Biochemist: Which surface does this minibinder cover on its target, UDP-N-acetylglucosamine acyltransferase from Actinomycetes?

The target sequence is: MAKGPTTIGDVTMGRRNTFGPGVVISGPAVIGDDNFFGAYAVIGGRCRQAHQQGAAARRKTGTVGMVGMVGTVGIGSGNYFGEHSVMHAPVGRATVLGDNSSVGAGSLLAHDSCVGSHVTLSVNCTVGGHSVMLDWSGLGIGSSLHPRTVMGHWSFAGMAAVVTRTVGIGHLVVGNPAEFLRLNFEAFVRSGLDSAALAQLREFLDGGNPPPGSNPVSRAVAEFEAATSRTVRNRVLRSWSDIEPARSRDASREVPRDVSHEASREASRDSHD

The starting binder is: MSLEELLKEMMEDPVYRELIELLFDNFERFLKNSSDPRAVRREFRVEVVSIFRSFFEHFRRRRR

The predicted pose of the binder on its target:
Amino acid sequence: MAKGPTTIGDVTMGRRNTFGPGVVISGPAVIGDDNFFGAYAVIGGRCRQAHQQGAAARRKTGTVGMVGMVGTVGIGSGNYFGEHSVMHAPVGRATVLGDNSSVGAGSLLAHDSCVGSHVTLSVNCTVGGHSVMLDWSGLGIGSSLHPRTVMGHWSFAGMAAVVTRTVGIGHLVVGNPAEFLRLNFEAFVRSGLDSAALAQLREFLDGGNPPPGSNPVSRAVAEFEAATSRTVRNRVLRSWSDIEPARSRDASREVPRDVSHEASREASRDSHD
Amino acid sequence: MSLEELLKEMMEDPVYRELIELLFDNFERFLKNSSDPRAVRREFRVEVVSIFRSFFEHFRRRRR
């Protein structure tokens, strides 16, 4: 019978979570059901900034440390954490991972990041502090997301991409700095958007208004706008008229075949058949 | 069913018609804004094959 993780502080967990050796979870943390934590995953550790703030707060208030302001790590259900993955405690209110997401080996969710559901982080990815990855978005092998940026629903950053600006709904970006390459068709298919939702997405991307109601596209647009209003100082790309293609002045920067294949392959590896 | 018949069926499916429309919208924008349309057409040919293969694979799974 496997020994549970090392827990420190206030950690609340649901059922059927699986832990490899060496897993550490520091509270405050709330964790749902059916998560897998690979060997040496570390959840709730303090980033350097949080550590320094804690020390300064103790100096001001003495040992009592009037710090009832410690934020919480929130993890939903059905998630996968690879070996040596890290999820930092927030400096503010929360660092969050939703449901059915994958955090590859060696990857880091920095303080106050918010990663949604059905999100795929490949190996050695970094989600910068206060950044948001909305549902069905993803990071390819070795890619990184600059602090305070947003990855919209169904977006993807290719292998080794350096994402310095918010990525729009359904956009696939590549390079350093990452720039728009094309739409992420694989995510539209995997998430099961029906023809009505796809038609609404087409209208939105053509500069139309978000459709009313609670359909998937309306929700994605509302969530994207909410996230960008809190986080991003950069221009929000919503439509074709806002998209500037990767500069084609240098033919060596044409669409790399590997990006599409990598994104599809990583998603396939996780599904199911 | 032959491959040709299955592709025809996919092309008539409302979901895949919308996906195909999005694909062509995406590439028309690149052609419109490109200073080198021959290079865009070469890359489009490669990308289209990969993307259609992905659509076709998912279409077949849906019908299981």

Structural biologist: Its second and third helices cover a hydrophobic patch formed by the target's Phe185, Phe188, Val189 and Leu198, bordered by Arg182, Arg202 and Trp240. The binder ends at residue 64, so higher numbers always belong to the target. All structures and binding outcomes here are computed, not measured.

Biochemist: The binder's Leu22, in helix 2, rests against the target's Phe188 and Arg202. Does L22M make the binder stick better?

Structural biologist: No, predicted binding stays roughly where it was, so the starting design remains the parent, the best so far. Met22 keeps both contacts and adds Leu201, but the pose shifts and the binder's Asn26 loses a hydrogen bond to the target's backbone. Gains and losses may cancel.

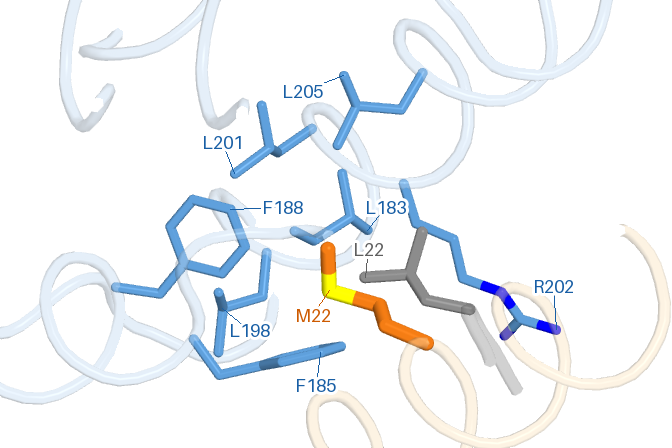
L22M, with the old side chain gray, the new one orange and target residues, including Phe188, Leu201 and Arg202, blue. Dashes in these pictures mark polar contacts in a single prediction; the description keeps to bonds found in a majority of the models.

Biochemist: Ser35 sits in a binder loop, with no steady target contact. After S35L, is binding more or less avid?

Structural biologist: Apparently neither, in the prediction, and the parent stays. Leucine finds no lasting partner either, so its hydrophobic bulk probably goes unused.

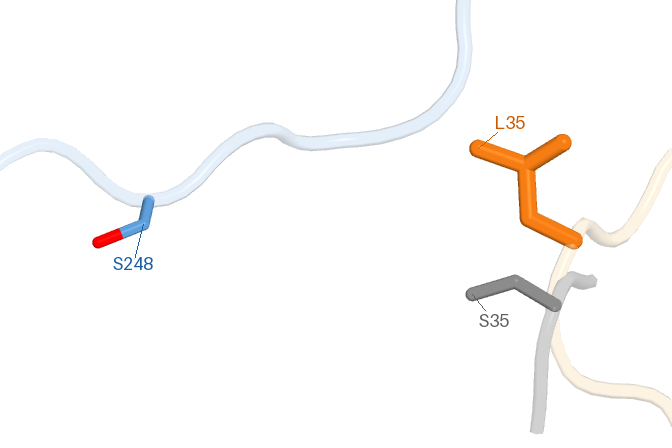
S35L, with the target's Ser248.

Biochemist: The binder's Arg29 lies against Trp240, and its Glu47 forms a salt bridge with Arg182. Tell me plainly whether R29V/E47M helps or harms.

Structural biologist: It harms predicted binding badly, and the variant has no reliable pose. Methionine cannot replace the charge pairing, and valine is short and less suited to a helix. Either mutation could be responsible.

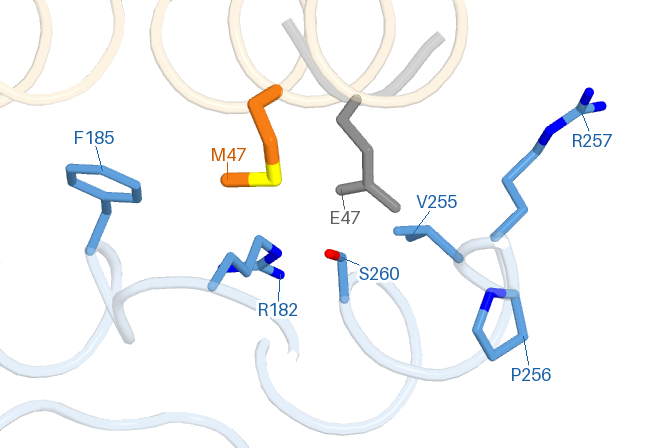
E47M laid onto the parent's pose, with target residues including Arg182 and Phe185.

Biochemist: Neither Arg42 nor Arg61, in binder helix 3, steadily touches the target. Does R42N/R61P improve binding?

Structural biologist: No, predicted binding is worse, and the binder cannot be placed with confidence. Lost contacts don't explain it. Proline may disrupt the helix, or the missing positive charges may matter.

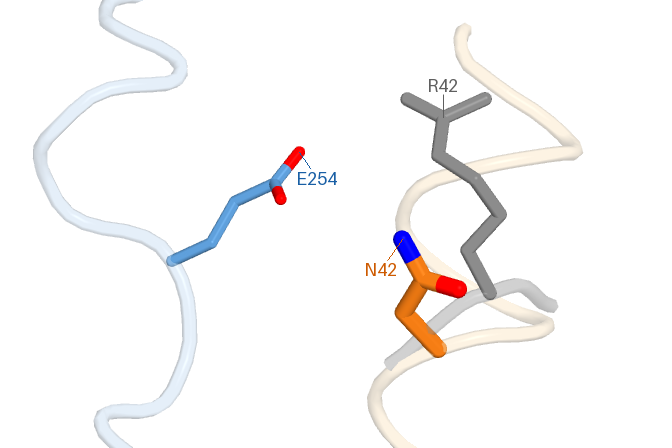
R42N laid onto the parent's pose, with the target's Glu254.

Biochemist: The binder's Leu19 nestles against Phe188, Val189 and Leu198, while Leu22 meets Phe188 and Arg202. Does L19N/L22F bind more or less avidly?

Structural biologist: Far less avidly, the prediction suggests, with no dependable pose. Asparagine puts a polar amide on a hydrophobic patch, and phenylalanine may crowd its neighbours, though their effects can't be separated.

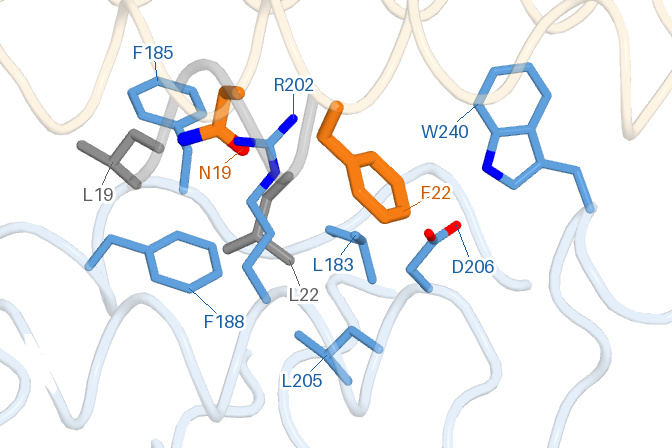
L19N/L22F, with target residues including Phe185, Phe188 and Arg202.

Biochemist: Pro14, early in binder helix 2, only grazes Ser195. Does P14E help or harm?

Structural biologist: Neither, really, as modelled, so the parent is unchanged. Glu14 settles against Ser195, but the pose shifts and the binder's Glu21 stops packing against Arg202, perhaps an even trade.

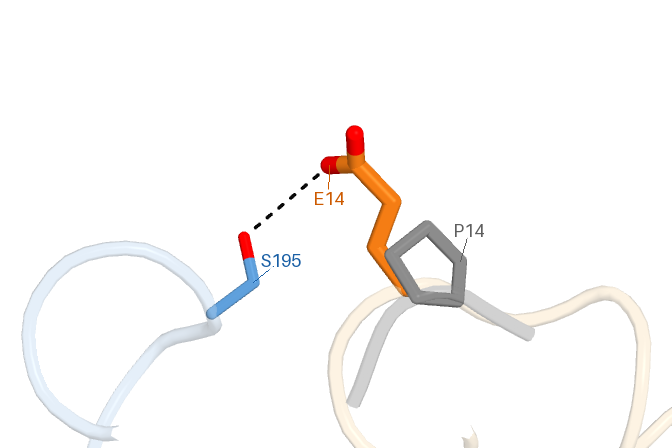
P14E, with the target's Ser195.

Biochemist: The binder's Asn26 touches Arg182, Leu183 and Trp240 and hydrogen-bonds to the Leu183 backbone, while Glu57 has no steady partner. Does N26D/E57R stick better?

Structural biologist: Yes, predicted binding improves, and this becomes the parent. In a shifted pose, Asp26 keeps those interactions, adds Phe185 and hydrogen-bonds to Trp240. A carboxylate is a good acceptor and should suit the nearby positive Arg182. Arg57 makes no steady contact, so Asp26 looks the likelier contributor, but no variant isolates it.

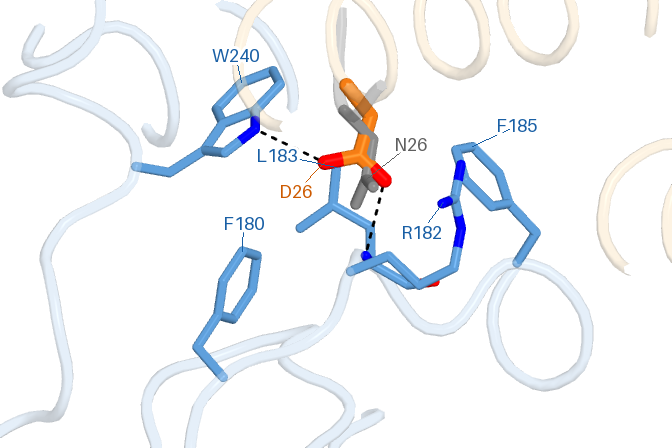
N26D, with the old binder laid onto the new pose and target residues including Arg182, Leu183 and Trp240.

Biochemist: Back to the binder's Leu19, on Phe188, Val189 and Leu198. After L19I alone, is binding more or less avid?

Structural biologist: Much less avid, by prediction, and no convincing pose emerges. Isoleucine is just as large and similarly hydrophobic, but branches closer to the backbone. The patch seems to need leucine's shape, which would also fit the result for L19N/L22F.

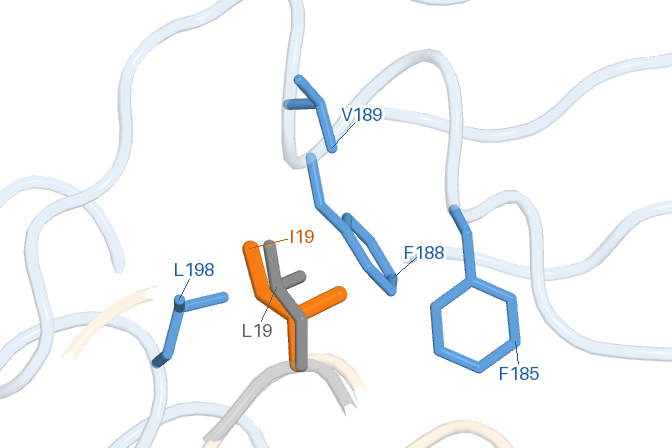
L19I laid onto the parent's pose, with the target's Phe185, Phe188, Val189 and Leu198.

Biochemist: Tyr16, in binder helix 2, just brushes Val189. Does Y16Q help or harm?

Structural biologist: It harms computed binding severely, leaving the pose uncertain. So slight a contact hardly explains that. The aromatic ring may support the binder's own helices in a way glutamine cannot.

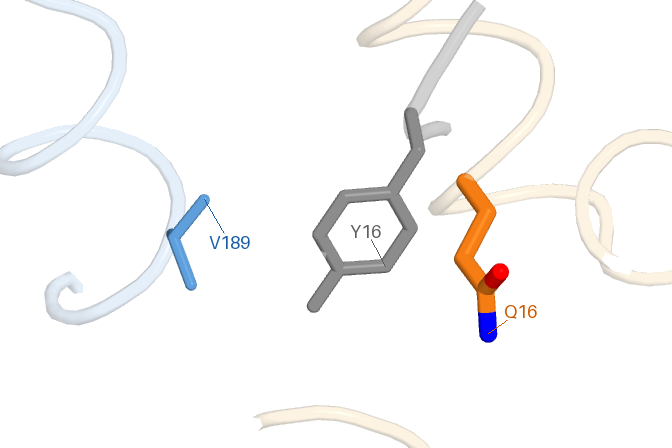
Y16Q, with the target's Val189.

Biochemist: In binder helix 3, Ala39 has no steady contact and Ser54 hydrogen-bonds to Glu186. Does A39K/S54F make it stick better?

Structural biologist: Yes, modelled binding improves, and both mutations are carried forward. Phe54 trades the hydrogen bond for packing against Glu186, Val189 and Arg190, while the pose shifts and the binder's Arg29 leaves Ile243. The ring plausibly buries more surface than serine can. Lys39 has no steady partner here, though it may contribute.

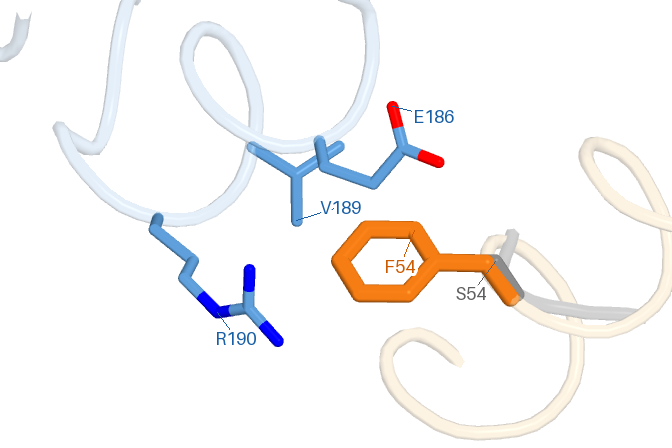
S54F, with the old binder laid onto the new pose and the target's Glu186, Val189 and Arg190.

Biochemist: The binder's Leu23 touches Phe185, and Asp26 now meets Arg182 and Leu183, keeping its backbone hydrogen bond. Plainly, does L23I/D26E help or harm?

Structural biologist: It harms predicted binding, so the parent stands. Both residues keep those contacts and Glu26 reaches Trp240, while the pose shifts, with gains and losses elsewhere. The contacts offer no clear cause. Isoleucine's branching or glutamate's extra length may strain the fit.

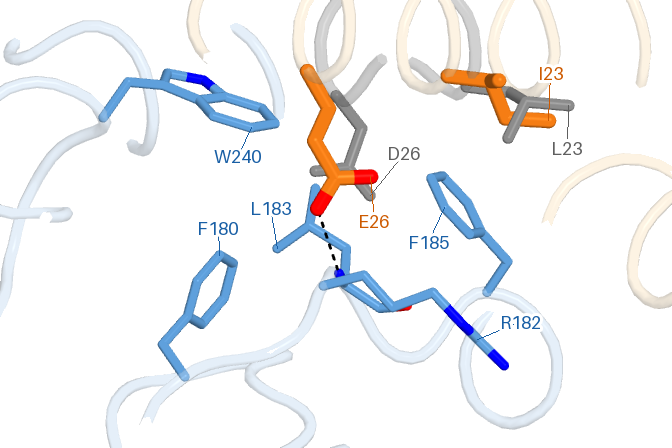
L23I/D26E, with target residues including Arg182, Leu183, Phe185 and Trp240.

Biochemist: Asn33, late in binder helix 2, scarcely reaches Ile243. Does N33R bind more or less avidly?

Structural biologist: More avidly, it seems from the prediction, making this the parent. Arg33 lies against Phe180 and Ile243 and hydrogen-bonds to the Leu181 backbone. Its length probably lets it reach a target strand that asparagine cannot.

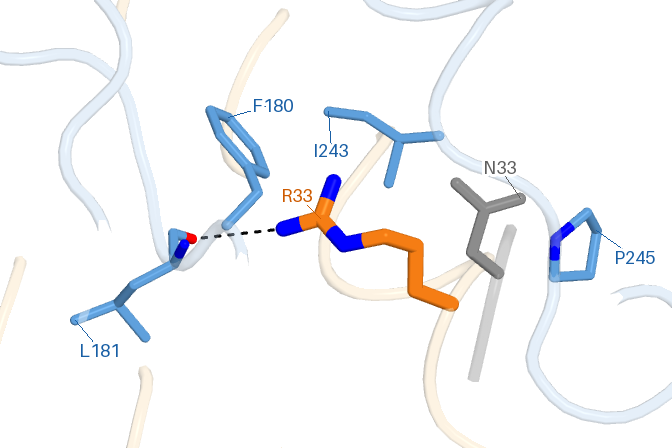
N33R, with the target's Phe180, Leu181, Ile243 and Pro245.

Biochemist: Y16F/R33K changes that arginine, along with the binder tyrosine that brushes Val189. Does it help or harm?

Structural biologist: It harms predicted binding greatly and is dropped. Lys33 touches Asp258 in place of the strand and Ile243, Phe16 has no steady contact, and the binder's Leu22 and Asp26 lose some packing. Arginine's guanidinium group may be needed at the strand, but tyrosine's hydroxyl could matter too.

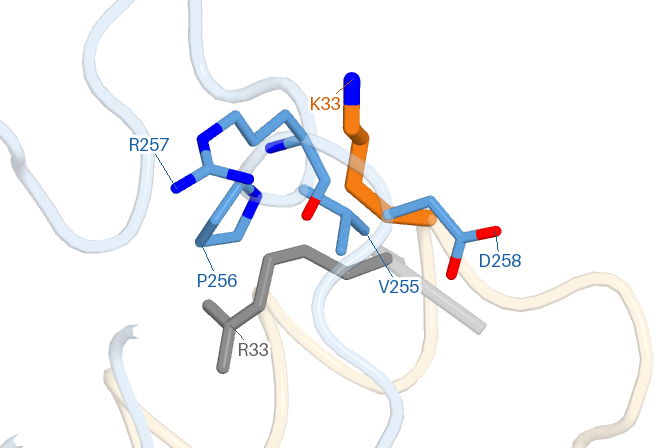
R33K, with the old binder laid onto the new pose and target residues Val255 to Asp258.

Biochemist: Glu43, in binder helix 3, has no regular partner on the target. Does E43F improve sticking?

Structural biologist: Yes, binding is predicted to improve, and this variant becomes the parent. Phe43 packs against Leu181 and Arg182, probably covering the leucine and the arginine's hydrocarbon stem better than a charged glutamate can.

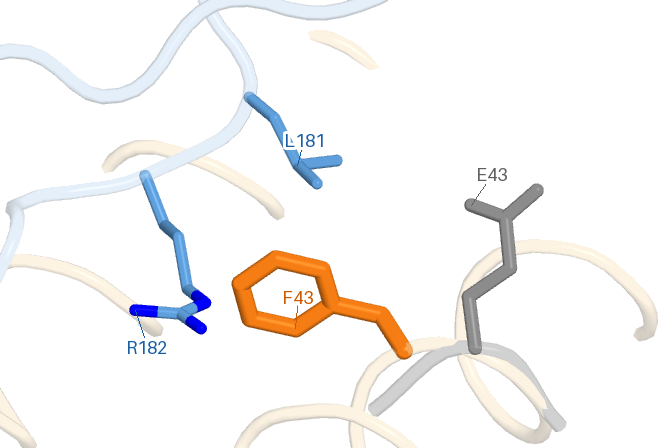
E43F, with the target's Leu181 and Arg182.

Biochemist: Ser50, on the same helix, also lacks a steady contact. After S50G, is binding more or less avid?

Structural biologist: Apparently neither; computed binding looks unchanged, and serine stays. Glycine doesn't engage the target either, and the helix seems to tolerate its flexibility.

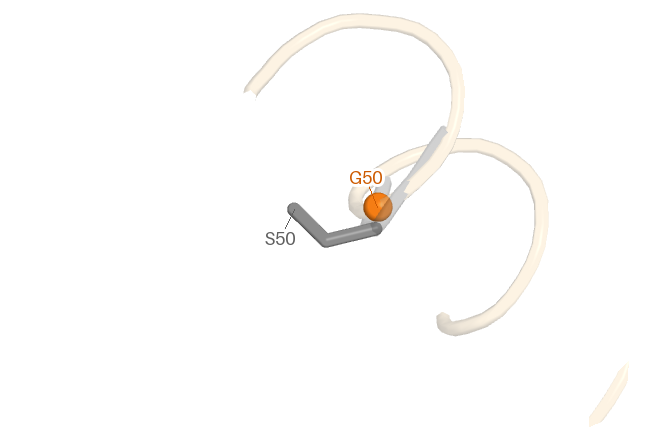
S50G, with no target residue near enough to be drawn.

Biochemist: The binder's Asp25 forms a salt bridge with Arg202 and touches Trp240. Does D25E help or harm?

Structural biologist: Neither, really, in the prediction, so the parent is kept. Glu25 preserves both interactions, though it comes near the similarly charged Asp206. Either acid seems able to serve Arg202.

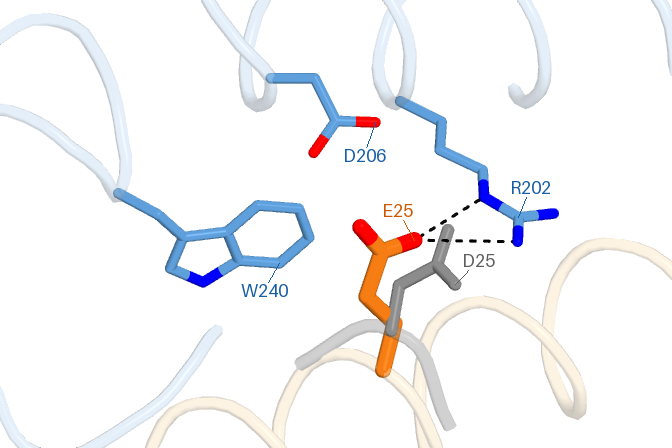
D25E, with the target's Arg202, Asp206 and Trp240.

Biochemist: Which design comes out best overall?

Structural biologist: The one carrying N26D/N33R/A39K/E43F/S54F/E57R. It is predicted to bind far better than the start, with a confidently modelled interface in which its Lys39 also forms a salt bridge with Asp250.

Its sequence is: MSLEELLKEMMEDPVYRELIELLFDDFERFLKRSSDPRKVRRFFRVEVVSIFRFFFRHFRRRRR

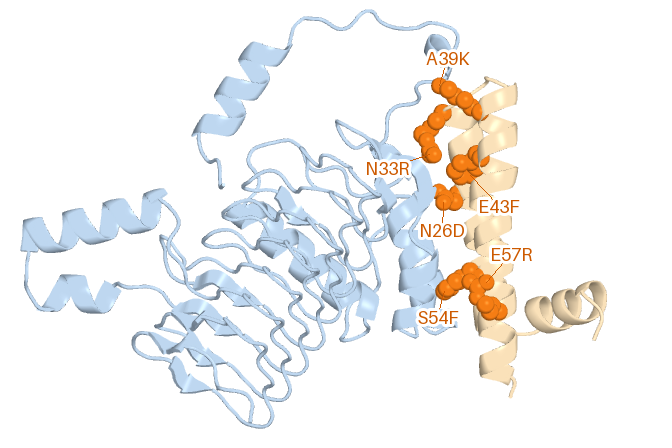
The final complex, with the target pale blue, the binder pale orange and side chains that differ from the start as orange spheres.

Biochemist: So what does this target want from a binder?

Structural biologist: The predictions favor a closely fitted hydrophobic centre, with the binder's Leu19, Leu22, Leu23, Ile51 and Phe55 covering the target's Phe185, Phe188 and Val189. Position 19 appears to need leucine, while 22 accepts methionine. Around that centre, they favor Arg33 reaching the Leu181 backbone and an aromatic Phe43 against the same strand. A short acid at 26 and an aromatic ring at 54 also look useful, though each arrives with a second mutation. Acids at binder positions 21 and 25 pair with Arg202, and Glu47 pairs with Arg182.

The predictions argue against replacing Leu19, even with isoleucine, or Tyr16, despite its slight contact. Paired mutations suggest caution over removing Arg29 and Glu47, putting lysine at 33, combining isoleucine at 23 with glutamate at 26, or introducing proline into helix 3. The substitutions at 14, 35 and 50 make little predicted difference.